A phenylalanine at the end of a helix offers a broad aromatic face to any partner that reaches it. It lies beside a stretch of aliphatic side chains in the target, bacterial large ribosomal subunit protein bL12, while a second, lysine-rich region completes the site.

The target sequence is: MSKVESILKELKDLTLVEASELVKAIEEEFDVSAVAAPVAMAAGPVAGGETAVVEEKSEFTVKVTEVPADKKIAVIKAVKNILNIGLAEAKSKVESAPFVVAENVKKEDAEQYKTDLSGAGATVAME

The starting design, a helical minibinder of 66 residues, is: PTLAELKAELRGVARDYLGAVQEVNEEPSEDSEMLLGTAAELLVAAIRAAMRGREEERRRRHHHHQ

Predicted structure:
Amino acid sequence: MSKVESILKELKDLTLVEASELVKAIEEEFDVSAVAAPVAMAAGPVAGGETAVVEEKSEFTVKVTEVPADKKIAVIKAVKNILNIGLAEAKSKVESAPFVVAENVKKEDAEQYKTDLSGAGATVAME
Amino acid sequence: PTLAELKAELRGVARDYLGAVQEVNEEPSEDSEMLLGTAAELLVAAIRAAMRGREEERRRRHHHHQ
């Protein structure tokens, strides 16, 4: 059993108090306080994308239609990475399948999302 | 990726890990336990990436500033 596997087992067994203390220690070690964490500042870039011209038929909608039970967690990870949302929110979306992952995205992006989600084990439709 | 980007990712996955631990504590289930396992894996990976990025940036500074 590797050292990493032992650490993962420990992480799954920590109480909420212990997990909170661990996360705080990690934040202090890497100096990831609110001042050093630009996530809130990143919300601004979204406002600049509204000048796009409406196209007739160049945008696609990516929808997960089915998630096998034994692949649920892998699909949750893929959804989180695609949407940059929390794991709990991604889990809720996957549990609500069928659900729309992305709307009005370019063909290239839709194909990438479909590949990622299908690779994780989901059944994906691109409309 | 820059060290700042790695730190931002670490902060996000650490928050996800805390949420997953809290969910297991409040409503233990097969699903919440599996999600916690996923969050733990992501946290370990993010920590390793941030450690490597910090070490790389520190060594670059020593080579370029000396």
């Amino acid at each position: 059993m590797s050292k990493v596997e032992s650490i993962l087992k420990e992480l799954k067994d920590l109480t909420l108090v212990e997990a909170s203390e661990l996360v705080k220690a990690i934040e202090e070690e890497f100096d990831v306080s609110a001042v050093a964490a630009p996530v809130a500042m990143a919300a601004g870039p979204v406002a600049g994308g509204e000048t796009a011209v409406v196209e007739e038929k160049s945008e696609f909608t990516v929808k997960v239609t089915e998630v096998p039970a034994d692949k649920k967690i892998a699909v949750i990870k893929a959804v989180k990475n695609i949407l940059n949302i929390g794991l709990a929110e991604a889990k809720s979306k996957v549990e609500s399948a069928p659900f729309v992952v992305a709307e009005n995205v370019k063909k290239e992006d839709a194909e990438q999302y479909k590949t990622d989600l299908s690779g994780a084990g989901a059944t994906v439709a691109m409309e | 990726p820059t060290l700042a980007e790695l730190k931002a990712e670490l902060r996000g996955v650490a928050r996800d890990y805390l949420g997953a631990v809290q969910e297991v504590n409040e409503e233990p289930s097969e699903d919440s336990e599996m999600l916690l396992g996923t969050a733990a894996e992501l946290l370990v990976a993010a920590i390793r990436a941030a450690m490597r990025g910090r070490e790389e940036e520190r060594r670059r500074r020593h080579h370029h500033h000396q």

All structures and outcomes here are computed, from predicted complexes judged at their interface, rather than measured. Each variant mutates the parent, meaning the best binder so far.

The first variant combines L18->I and D31->R. In the parent, L18 on the first helix touches target A19, S20 and V23, while D31 on the second pairs with target K72 and lies near E95. The way I see it, the pair is a predicted loss for binding. No reliable pose emerges, so either the β-branched isoleucine or the reversed charge could be responsible.

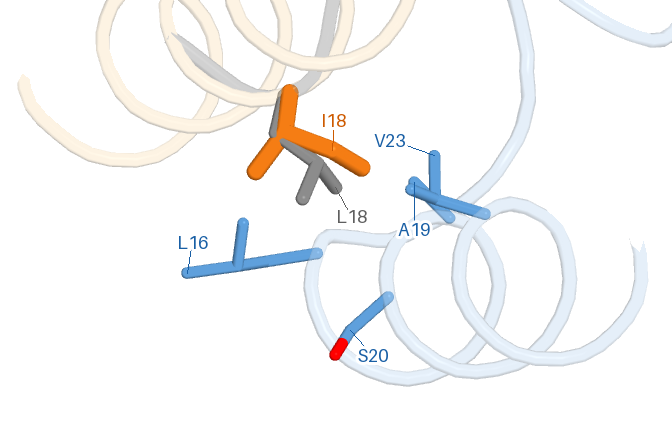
L18->I is overlaid on the parent's pose near target L16, A19, S20 and V23, with the old side chain gray, the new one orange and target residues blue. Here and below, any dashes link polar atoms that lie close in one sampled model; the text follows the consensus of the predictions, so the two can differ.

K7->R and R54->H alter residues flanking the phenylalanine, target F30. Binder K7 hydrogen-bonds to its backbone and touches target V32, while binder R54 holds target E29 by a salt bridge and a backbone hydrogen bond. With both in place, the binder is predicted to underperform the parent. Its placement is uncertain, but a short, mostly neutral histidine seems a poor substitute for that arginine.

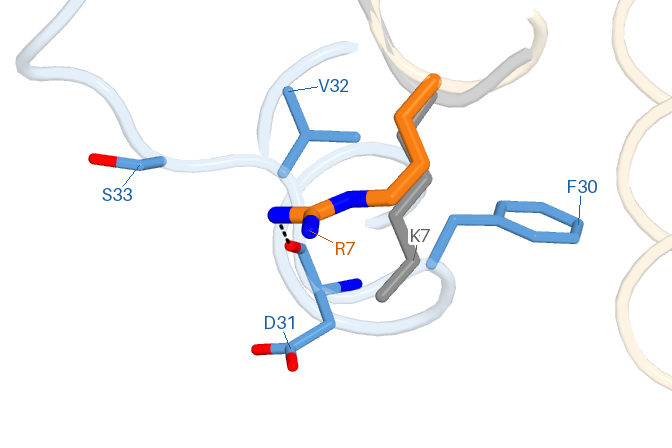
K7->R is shown beside target F30, D31, V32 and S33.

M51->R replaces a second-helix methionine lying against target F30. With it in place, predicted binding rises, and the variant becomes the parent. Arginine keeps the ring contact, and binder L43 gains one with target L11. Its long stem and charged tip may suit a position between aromatic surface and solvent.

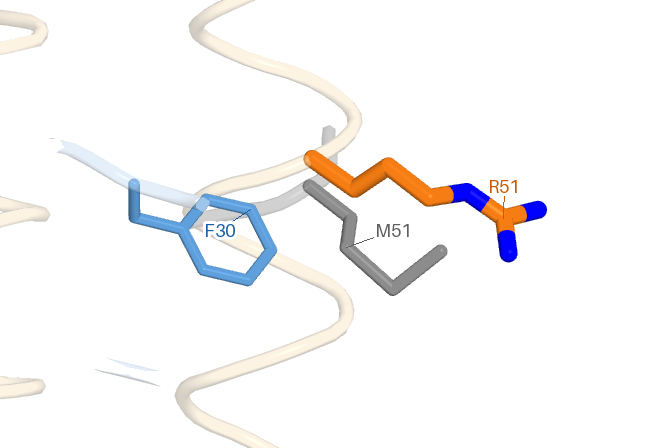
M51->R is shown with target F30.

Y17->L and V21->Y come together on the first helix. Binder Y17 touches target L11, A19 and V23 and hydrogen-bonds to the L11 backbone; binder V21 meets target L16 and A19. I read the prediction as a large loss for binding. No dependable pose remains, and a lost hydrogen bond and crowding at position 21 are both plausible causes.

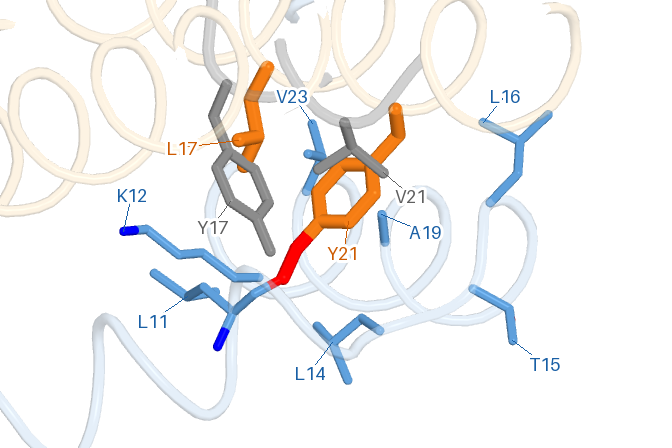
Y17->L and V21->Y are shown among target L11, L16, A19 and V23.

L10->M and E41->Y change a leucine nestled against target I26 and F30 and a glutamate resting on target L8. With these in place, the modelled binder falls far short of the parent. The complex has no settled geometry, leaving the effects of a flexible methionine and a bulky tyrosine unresolved.

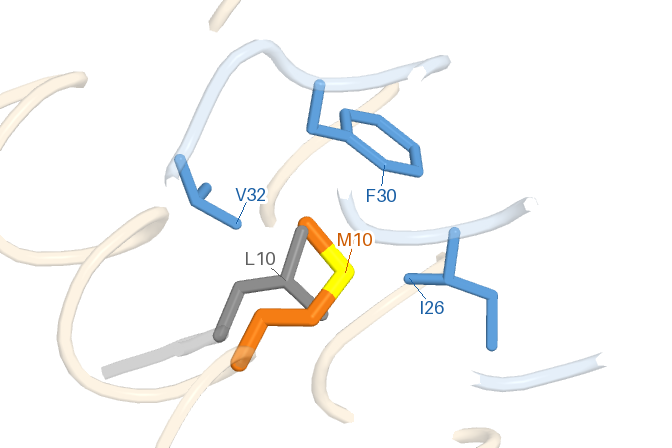
L10->M is shown with target I26, F30 and V32.

D16->P is paired with R51->Q. Binder D16 forms a salt bridge with target K80, touches G86 and L87, and hydrogen-bonds to the L87 backbone; binder R51 lies on target F30. With both mutations, predicted binding falls. Glutamine retains the ring contact, proline only grazes target D70 and I73, and binder D31 loses its bridge to target K72. Proline may strain the first helix, although its effect is not isolated.

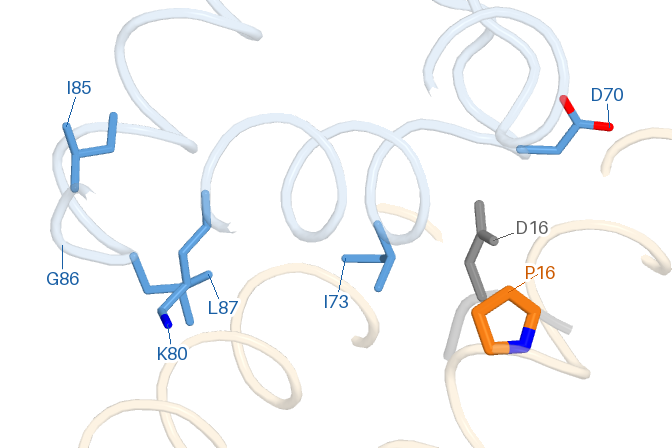
D16->P is shown with target D70, I73, K80 and L87.

A39->L enlarges a second-helix alanine that just brushes target L87. To my eye, the computed result is a loss for binding. Leucine makes fuller contact with L87, but binder D16 loses its hydrogen bond there and binder T38 leaves target K77. The added bulk apparently displaces useful neighboring interactions.

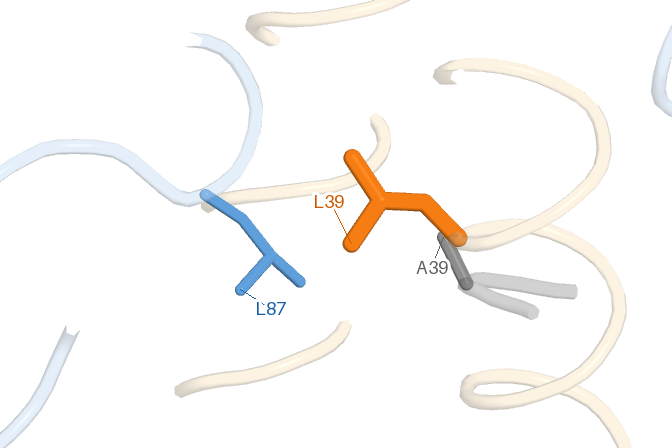
A39->L is shown beside target L87.

L43->F puts a ring where the second helix touches target L11 and I26. With it in place, the binder roughly matches the parent in predicted binding and is not kept. Phenylalanine retains target I26 and exchanges L11 for V23, seemingly an even hydrophobic trade.

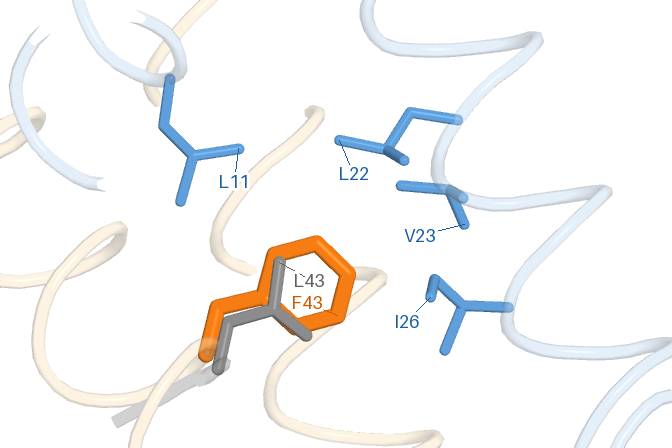
L43->F is shown among target L11, L22, V23 and I26.

Y17->V changes only the tyrosine that spans target L11, A19 and V23 and bonds to the L11 backbone. With valine there, predicted binding falls sharply, and no trustworthy pose is found. The tyrosine's reach and hydroxyl probably both matter, though valine's weaker helix preference may contribute.

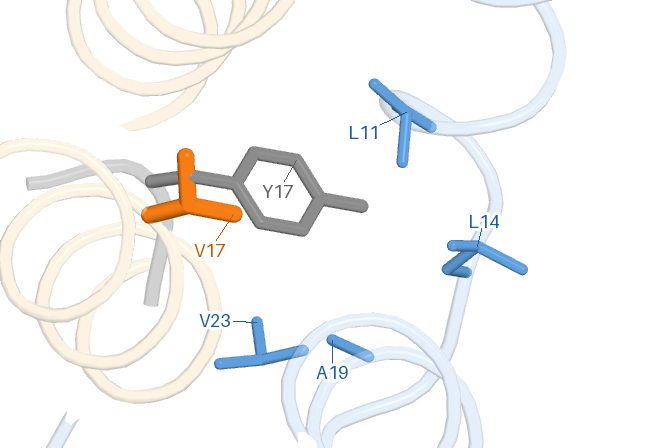
Y17->V is shown with target L11, L14, A19 and V23.

R11->V shortens a first-helix arginine that rests on V32 in a target loop. As I see it, this is a predicted non-event for binding, and the parent stays. Valine touches target V32 and A34, and binder R15 bonds to the A34 backbone, but binder L43 loses target L11. These changes may simply cancel.

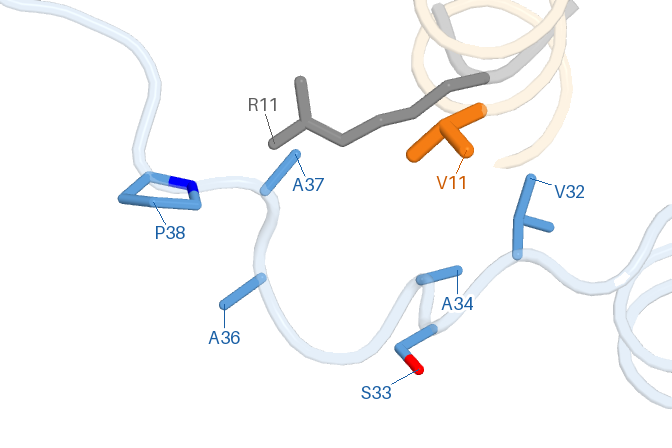
R11->V is shown near target V32, S33, A34 and A37.

D16->G removes the side chain that engages target K80, G86 and L87. With glycine in place, the binder is predicted to outperform the parent and replaces it. Glycine has no consistent contact, but binder E9 now meets target A69, and binder V13 meets A69 and D70. Other interactions go, including the bridge from binder D31 to target K72. Removing the aspartate seems to let this target region settle differently.

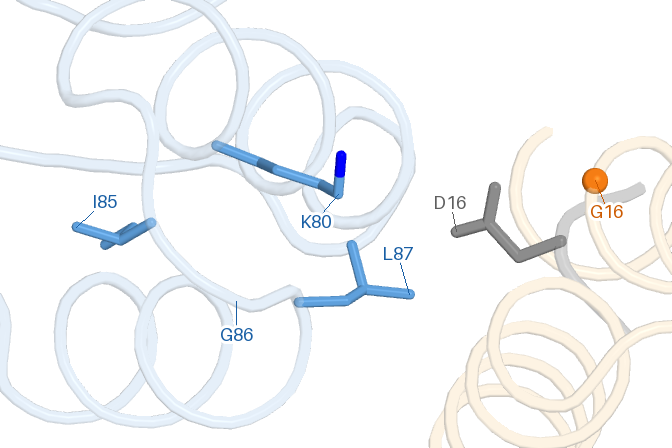
D16->G is shown with target K80, I85, G86 and L87.

G16->N and T38->Y alter that unengaged glycine and a second-helix threonine now touching target I73 and K91. With the two in place, computed binding rises, and both are carried forward. Asparagine hydrogen-bonds to the backbone of target D70. Tyrosine lies against target K72, I76, K91 and E95 and hydrogen-bonds to E95. Lysine stems can cradle a ring while glutamate accepts its hydroxyl, but either mutation could account for the gain.

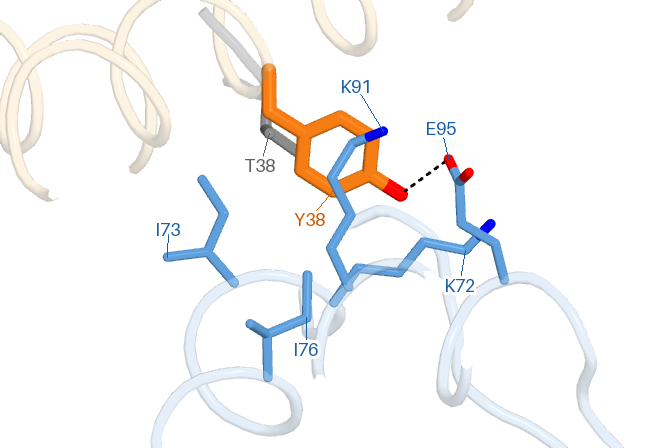
T38->Y is shown among target K72, I73, I76, K91 and E95.

A39->D introduces charge at an alanine that now skims target I73. I take the prediction as a large loss for binding. Aspartate does form a salt bridge with target K77, but binder E9 and V13 lose their hold on the target's A69–D70 loop. The new pairing may pull this region out of a better arrangement.

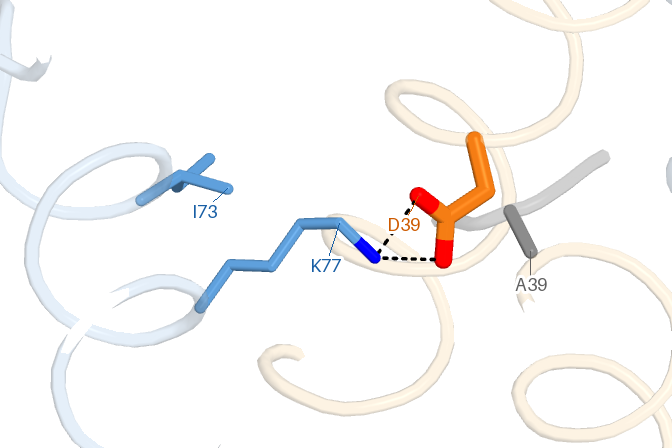
A39->D is shown with target I73 and K77.

A40->L enlarges the neighboring alanine, which sits against target L11. With leucine in place, the binder is expected to underperform the parent. The side chain reaches target K12 as well, yet binder Y17 loses its packing with target L11, and binder E41 leaves target L8. Leucine probably acts as a wedge in a close fit.

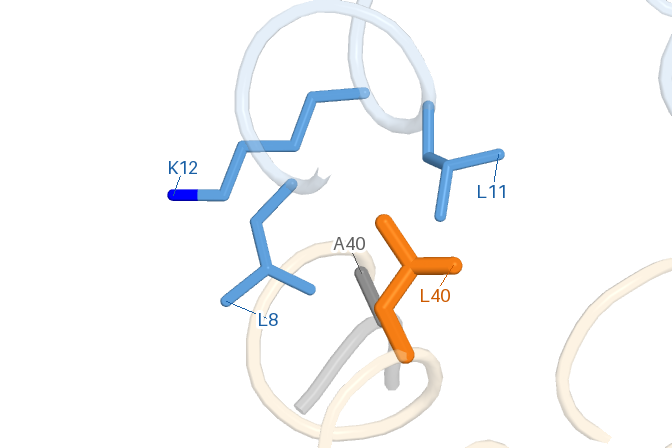
A40->L is shown beside target L8, L11 and K12.

E9->V and R48->M replace a first-helix glutamate touching target A69 and a second-helix arginine that scarcely reaches target V4. With both in place, predicted binding rises, making this the parent. Valine only brushes target A69 and D70, and methionine has no lasting partner, so the contacts do not explain the gain. Removing negative charge near target D70 is one possibility.

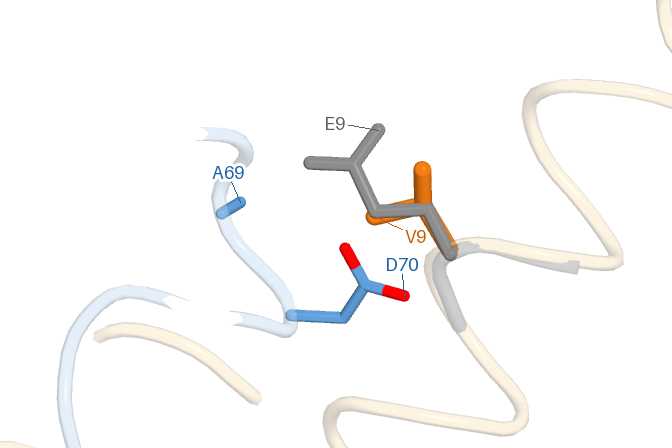
E9->V is shown with target A69 and D70.

V9->E and A40->L restore glutamate where valine grazes target A69 and D70, and again enlarge the alanine facing target L11. By my reading, the pair is a large predicted loss for binding. Glutamate regains target A69 and leucine touches target L8, L11 and K12, while binder Y17, E41 and L43 each lose packing. Wedging again seems likely, and the steeper fall hints that position 9 also matters.

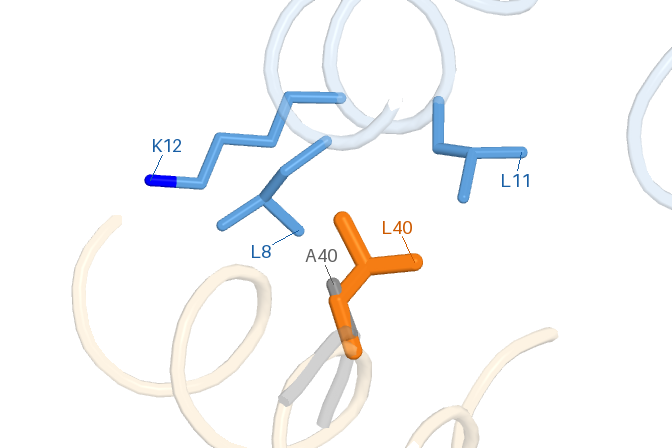
A40->L in this variant is shown with target L8, L11 and K12.

L18->Q and A40->P change a leucine lying on target A19 and S20 and the alanine against target L11. With these in place, the binder is predicted to trail far behind the parent. No credible pose results. Proline may disrupt the second helix and glutamine may weaken a nonpolar contact, but their shares cannot be separated.

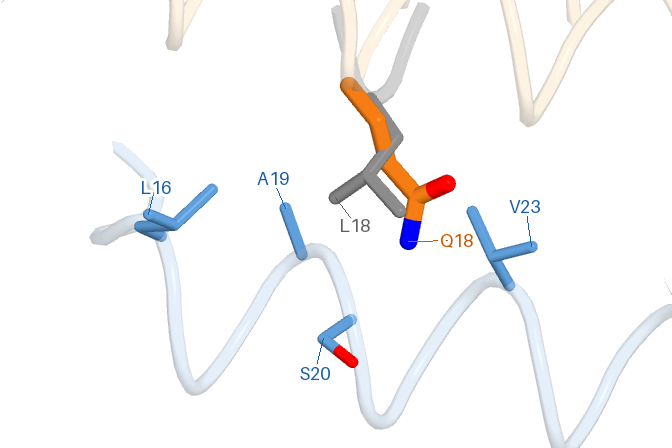
L18->Q is overlaid on the parent's pose near target L16, A19, S20 and V23.

The best design carries E9->V, D16->N (by way of glycine), T38->Y, R48->M and M51->R. Its interface is confidently modelled, and its predicted binding is far better than that of the start.

Its sequence is: PTLAELKAVLRGVARNYLGAVQEVNEEPSEDSEMLLGYAAELLVAAIMAARRGREEERRRRHHHHQ

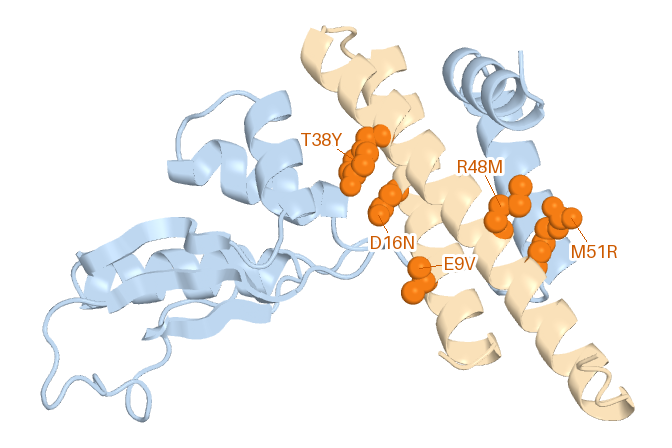
The final complex shows the target in pale blue and the binder in pale orange, with side chains that differ from the start as orange spheres.

The predictions favor a close, largely nonpolar fit along the target helices from L8 to F30. Binder Y17 has the clearest support, supplying both a ring and a hydrogen bond at target L11. Around it, the favored design keeps aliphatic side chains at binder positions 10, 18, 21 and 47, while position 43 accepts leucine or phenylalanine. Arginine suits position 51 beside target F30, and another at 54 pairs with target E29.

Against the lysine-rich region, the predictions favor neutral asparagine at binder position 16 together with tyrosine at 38, and valines at 9 and 13 near the target's A69–D70 loop. Binder positions 39 and 40 do best as alanine. The changes to avoid are bulk at either one, negative charge at 39, a smaller aliphatic residue at 17 and, probably, proline within the helices. On this target, a new contact is expected to help only when it is worth more than those it displaces.